The target is a DUF1488 domain-containing protein from Betaproteobacteria.

Target sequence: MTIAFPSVEAWDANRGVVAFPADDNGKRVHCAISWEALQDNFDGNDVAPLDCFRANRGAIEAKAESFIRHGRSEPDGSILIRSQDGP

Starting nanobody, numbered sequentially along the chain: QVQLQESGGGLVAAGGSLRLSCAASGNTLDIALTGWYRQAPGKERELVASINFFGSTNYADSVKGRFTISRDNAKNTVYLAMASLKPEDTAVYYCAAITLRDTEEISPRPGYMRYWGQGTQVTVSS

The two are predicted to dock like this:
């Protein structure tokens, strides 16, 4: 099972999340981490959301990978990392 | 590179319906937002509806309740279902997209869009 994360990300102000893609064996998975999770779990207070994401990319992508592998997706198939999901 | 092809335009009587399709090809996996825009003669191009990376939609006030944007990821196609059409809806309709590689912020504003289709004419007769 191969999960890869392209090095692209963008801020989605409407949802208050950083959006980033994953490829799960060639199938695109849409991932996000909330601004609250960045603040609460990744030392994101007083840091722009994208800067916080980039500084913690490895840990955030690892958590997204774990969600993909364990089938912890939203009803639409996307991955959403929330504050309650911890670092 | 993303290529976009619109279809489904035509002539329709007021009160009628049409469904526009926007087929995407190329590097479609990174599309952050796809939108429908329209331009009537002598007017500037304006947002009609958009759907972003997560499926969240945005609509111009003039079309809310009448138009619906939707997406079929398996076909890489975005649709605009238009109902209760009015003569004021007459315009060339364009599909446009931007990718995560093109922007740090996802926005439906026309100036953010990088890839544009050639347009499809919708004409609503009274």
């Amino acid at each position: 099972m191969t999960i890869a994360f392209p090095s692209v990300e963008a801020w989605d102000a409407n949802r208050g999340v950083v959006a980033f893609p994953a490829d799960d064996n060639g199938k695109r998975v849409h991932c996000a981490i909330s601004w609250e999770a960045l603040q609460d779990n990744f030392d994101g207070n007083d840091v722009a959301p994208l800067d916080c994401f980039r500084a913690n990319r490895g840990a955030i992508e690892a958590k997204a990978e774990s969600f993909i592998r364990h089938g912890r997706s939203e009803p639409d198939g996307s991955i959403l990392i929330r504050s309650q999901d911890g670092p | 590179q993303v290529q976009l092809q619109e279809s489904g335009g035509g002539l329709v009587a007021a009160g009628g319906s049409l469904r526009l399709s926007c087929a995407a090809s190329g590097n479609t996996l990174d599309i952050a937002l796809t939108g429908w825009y329209r331009q009537a003669p002598g007017k500037e191009r304006e947002l009609v509806a958009s759907i972003n990376f997560f499926g969240s939609t945005n609509y111009a006030d003039s079309v809310k309740g009448r138009f619906t944007i939707s997406r079929d990821n398996a076909k890489n196609t975005v649709y605009l279902a238009m109902a209760s059409l009015k003569p004021e809806d007459t315009a060339v309709y364009y599909c446009a997209a931007i990718t995560l590689r093109d922007t740090e912020e996802i926005s439906p504003r026309p100036g953010y869009m990088r890839y544009w289709g050639q347009g499809t004419q919708v004409t609503v007769s009274s």

All structures and binding outcomes here are predictions, with no measurement behind them.

E105P is likely to be detrimental to binding, relative to the starting design. The binder's E105, in CDR3, only grazes target A10 and W11, yet the proline variant cannot be placed on the target with confidence. Its neighbours E104 and I106 both form backbone hydrogen bonds with target W11. Proline restricts the backbone and may disturb that pairing, so the starting design is retained.

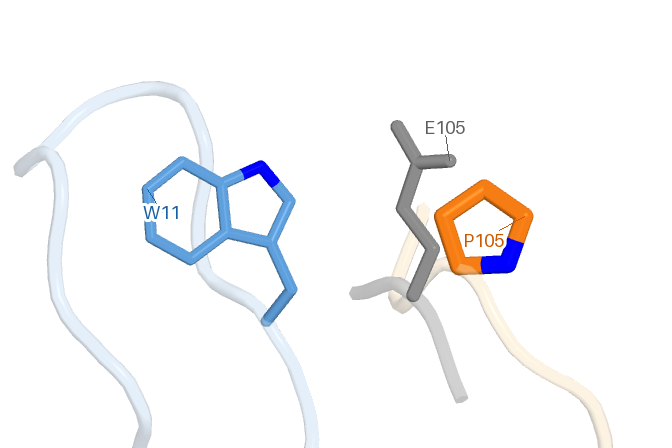
E105P laid onto the earlier design's pose near target W11, with the old side chain in gray, the new one in orange and target residues in blue. The close-ups each come from a single predicted structure, whose polar contacts are dashed; the text counts only contacts that most of the models share.

The interaction made by the L29D variant is predicted to keep about the strength of the starting design. In CDR1, L29 rests against target R28 and hydrogen bonds to it through the backbone. Aspartate preserves the bond but gives up the side-chain contact, while binder F54 gains contact with target H30 and binder I106 with target D12. The leucine side chain appears dispensable, but aspartate offers no clear advantage and is not kept.

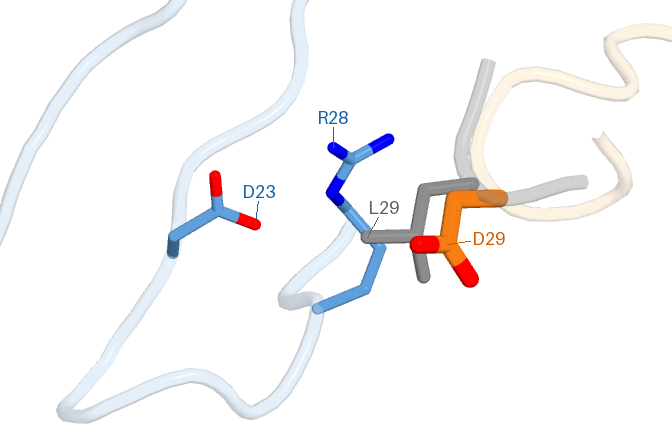
L29D shown with target D23 and R28.

For L100I, the predicted consequence for complex formation is a gain. The CDR3 leucine lies against target V8 and P21, whereas isoleucine meets V8, E9 and A19. Branching closer to the backbone may suit this largely nonpolar patch.

The rest of the interface adjusts as well. Binder F54 trades target V17 for S78, binder F53 loses target F20 and P21, binder S56 reaches target R15, and binder R101 comes close to target R28. The benefit may therefore lie partly in how the whole nanobody settles. L100I is carried forward as the best design so far.

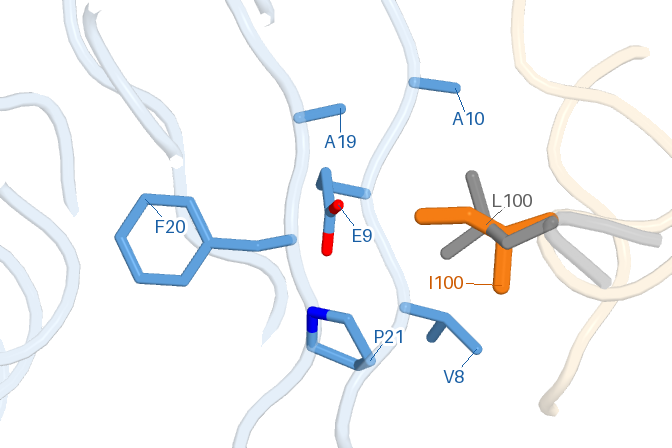
L100I shown with target V8, E9, A10, A19, F20 and P21.

L29W gives what is predicted to be a worse binder than the best design so far. Where leucine provides a backbone hydrogen bond and side-chain contact to target R28, tryptophan leaves the binding arrangement uncertain. Since the smaller aspartate is tolerated here, the bulk of the indole ring is a plausible cause. L29 stays.

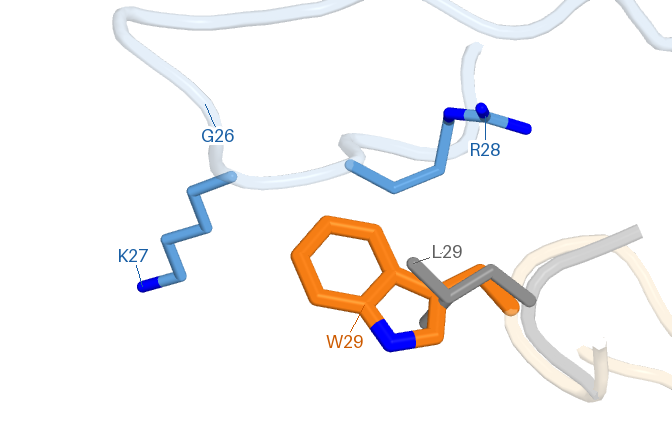
L29W shown with target G26, K27 and R28.

With F54I, predicted affinity falls sharply. The binder's F54, in CDR2, sits against target A32 and S78, and no dependable model of the complex emerges with isoleucine. Both side chains are hydrophobic, which suggests that shape matters too: a short, branched group may not cover the surface that a flat ring does. The change is discarded.

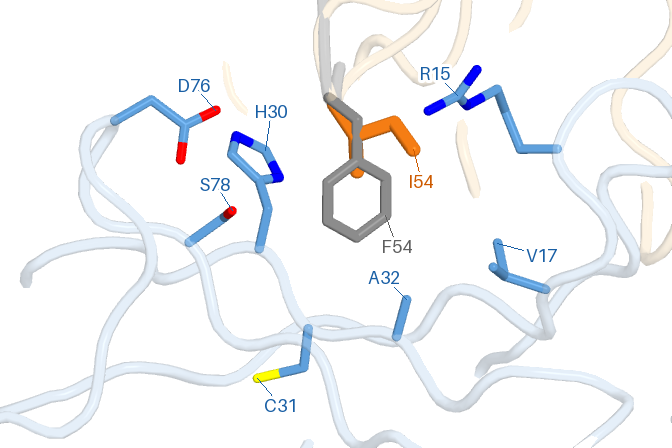
F54I laid onto the earlier design's pose, with target R15, V17, H30, C31, A32, D76 and S78.

R101D is likely to be highly detrimental to binding. In CDR3, R101 touches target V8 and lies near the like-charged target R28, so reversing its charge might look attractive. Yet the aspartate variant has no well-defined position on the target. The long hydrocarbon portion of arginine may be worth more against V8 than any relief from repulsion, and R101 is retained.

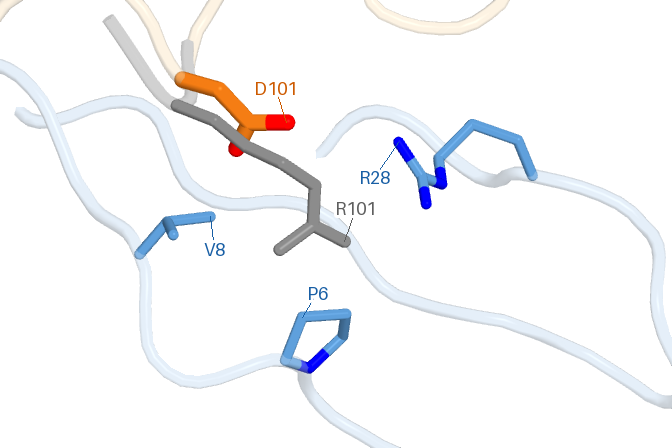
R101D shown with target P6, V8 and R28.

The modelled interaction of the R101S variant loses strength against the best design so far, though less than with aspartate. Serine removes the positive charge near target R28, but is poorly suited to replace the contact with V8, and the complex is again uncertain. Both results fit a need for a long side chain here, although the contacts do not explain why aspartate costs more. Arginine stays.

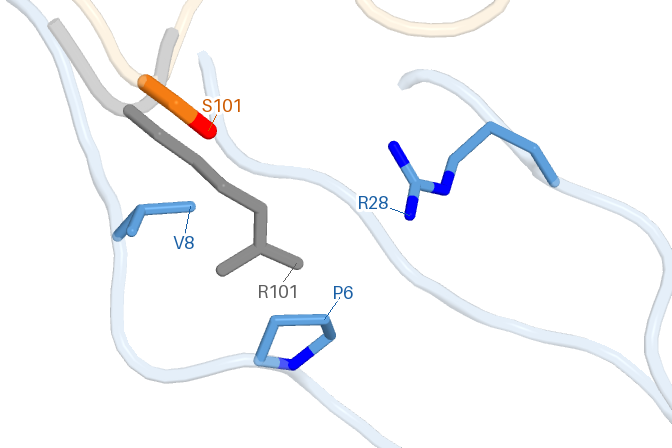
R101S shown with target P6, V8 and R28.

For I106T, the predicted consequence is a large loss of binding. The CDR3 isoleucine lies against target A10 and D12 while its backbone pairs with that of W11. The threonine variant cannot be positioned reliably. Threonine keeps the branching and could in principle make the same backbone bond, but it is smaller and more polar. Nonpolar bulk over the target's strand thus seems important, and I106 is kept.

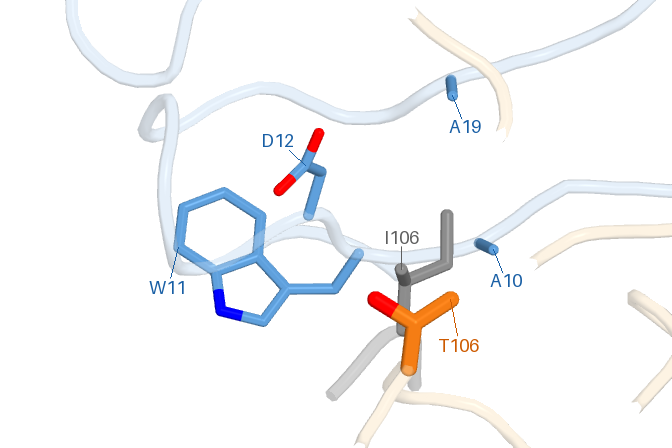
I106T shown with target A10, W11, D12 and A19.

S56G brings essentially no change in predicted binding. The CDR2 serine touches target R15, and glycine makes no lasting contact with the target. That the contact can vanish at so little cost suggests it is peripheral to recognition. With nothing gained, the best design so far keeps its serine.

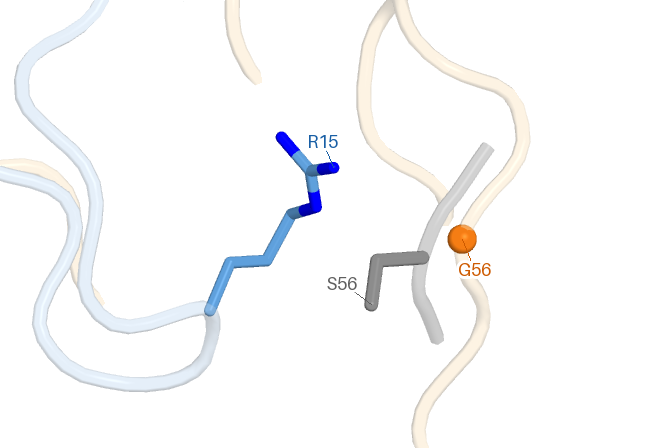
S56G shown with target R15.

With E104P, affinity is expected to drop steeply. In CDR3, E104 pairs its backbone with target W11, lies against target L50 and forms a salt bridge with target R54. No trustworthy complex is obtained with proline, which has neither a carboxylate nor a backbone NH and also constrains the loop. Any of these differences could contribute, and this variant does not separate them. It is set aside.

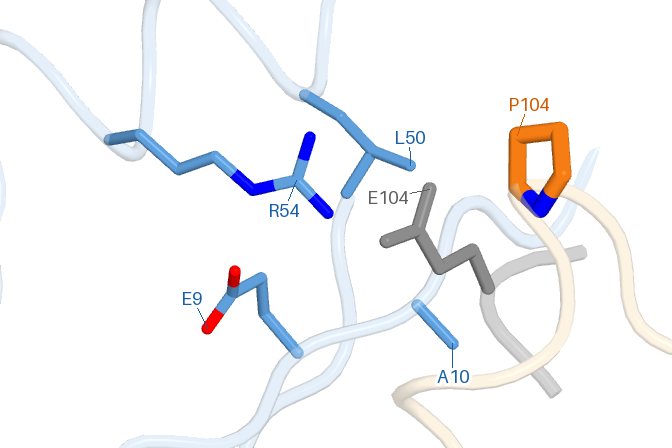
E104P shown with target E9, A10, L50 and R54.

I106K is likely to be very damaging to binding. Isoleucine's contacts with target A10 and D12, and its backbone bond to W11, give way to an unresolved binding mode. Lysine might seem a natural partner for the acidic D12, but it puts a flexible, charged chain where a compact hydrophobic one sits. Together with threonine, it points to a need for nonpolar contact at this position. I106 remains.

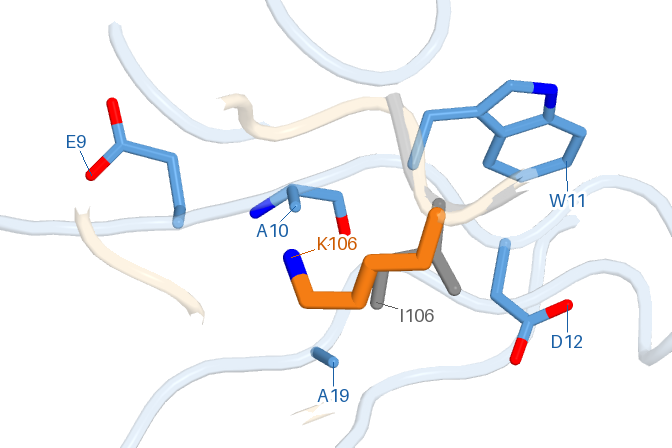
I106K laid onto the earlier design's pose, with target E9, A10, W11, D12 and A19.

The F54R variant is predicted to lose much of the strength of the best design so far. The binder's phenyl ring meets target A32 and S78, whereas the arginine variant finds no convincing placement. Target D76 is in the vicinity, but so is the positively charged target R15. As with isoleucine, removing the aromatic ring is a reasonable explanation, and the change is not adopted.

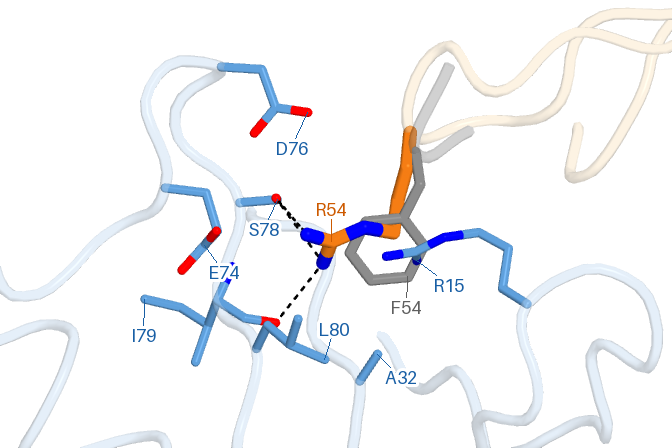
F54R shown with target R15, A32, E74, D76, S78, I79 and L80.

For F53L, the predicted consequence is a large gain in binding. In CDR2, F53 contacts target A19 and H30, while leucine keeps only H30. The neighbouring binder F54 now reaches A19, and binder I100 loses its contact with target E9. A smaller hydrophobic residue may leave room for the adjacent ring to settle against the target, though these modest shifts do not fully account for the size of the effect. F53L joins L100I in the best design so far.

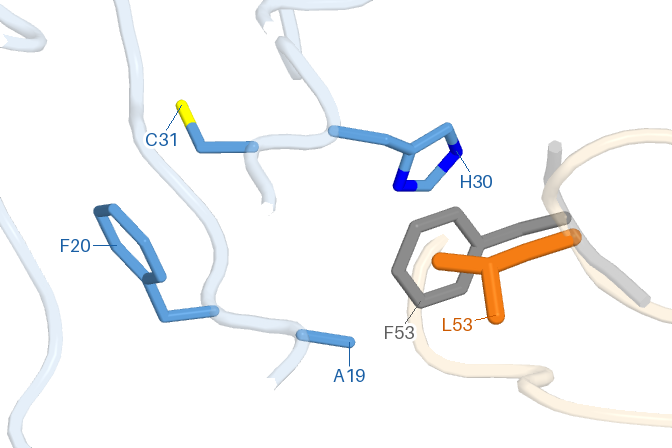
F53L shown with target A19, F20, H30 and C31.

L29W, now on the design carrying F53L + L100I, gives a much worse binder by prediction. L29 still holds target R28 through its backbone and side chain, and tryptophan again leaves the complex poorly defined. The change in CDR2 apparently does nothing to accommodate a large ring in CDR1, so leucine is retained.

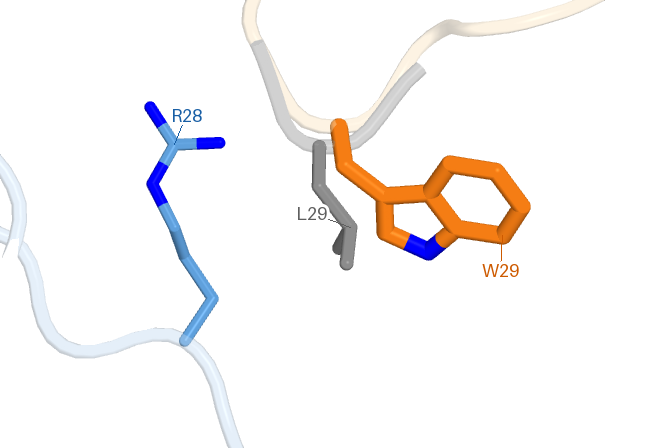
L29W in the design carrying F53L + L100I, shown with target R28.

With E104P on this same design, predicted affinity decreases greatly. Glutamate again supplies the backbone bond to target W11, the contact with L50 and the salt bridge to target R54, and the proline variant cannot be modelled in place with assurance. The repeated result suggests that this part of CDR3 matters whichever of the two residues occupies position 53. E104 stays.

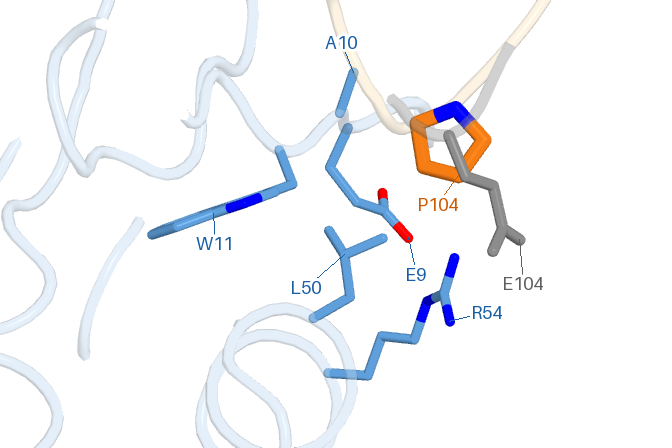
E104P laid onto the earlier design's pose, with target E9, A10, W11, L50 and R54.

F54W is likely to be beneficial for binding, relative to the best design so far. In that design, the binder's F54 lies among target R15, A19, H30, C31, A32 and S78. Tryptophan keeps all of these but C31 and adds a hydrogen bond to target D12. Elsewhere, binder I100 regains target E9 and binder R101 shows contact with target V8, while binder S56 loses target R15.

The indole offers a broad aromatic face together with an NH donor. That combination plausibly suits a site with small nonpolar residues beside an aspartate, and isoleucine and arginine both lack such a face. F54W is carried forward.

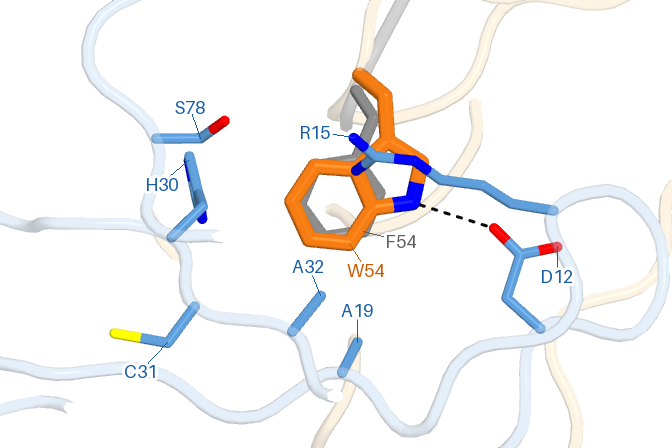
F54W shown with target D12, R15, A19, H30, C31, A32 and S78.

The best design overall carries F53L + F54W + L100I. It is predicted to bind far better than the starting nanobody, and its interface is modelled with confidence.

Final sequence: QVQLQESGGGLVAAGGSLRLSCAASGNTLDIALTGWYRQAPGKERELVASINLWGSTNYADSVKGRFTISRDNAKNTVYLAMASLKPEDTAVYYCAAITIRDTEEISPRPGYMRYWGQGTQVTVSS

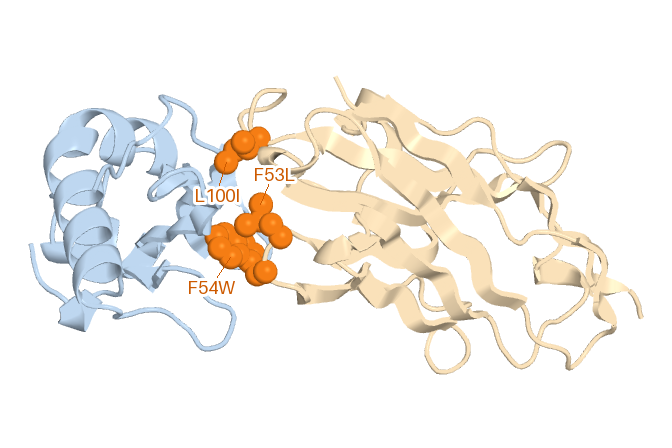
The whole final complex, with the target in pale blue, the binder in pale orange and the side chains that differ from the start as orange spheres.

The predictions favor a binder whose CDR3 runs along the target's strand at W11, with backbone hydrogen bonds from positions 104 and 106. Glutamate at 104 also reaches target L50 and R54, and a compact hydrophobic isoleucine at 106 covers target A10 and D12. Earlier in that loop, isoleucine is preferred to leucine at 100, against target E9 and A19, and the long arginine at 101 is favored beside target V8 despite the nearby R28.

In CDR2, the predictions favor leucine at 53 against target H30, next to a large aromatic residue at 54. Tryptophan does best there among those tried, spanning the surface around target R15, A19 and A32 and hydrogen bonding to D12. CDR1 holds target R28 through a backbone bond from position 29 and a salt bridge from D30, which is left untested. Position 29 tolerates aspartate, and position 56 tolerates glycine.

The predictions weigh against proline at 104 or 105, polar or charged replacements at 106, short side chains at 101, tryptophan at 29 and loss of the aromatic ring at 54. None of the charges introduced near an oppositely charged target residue improves predicted binding, so shape and backbone pairing appear the better guides on this surface.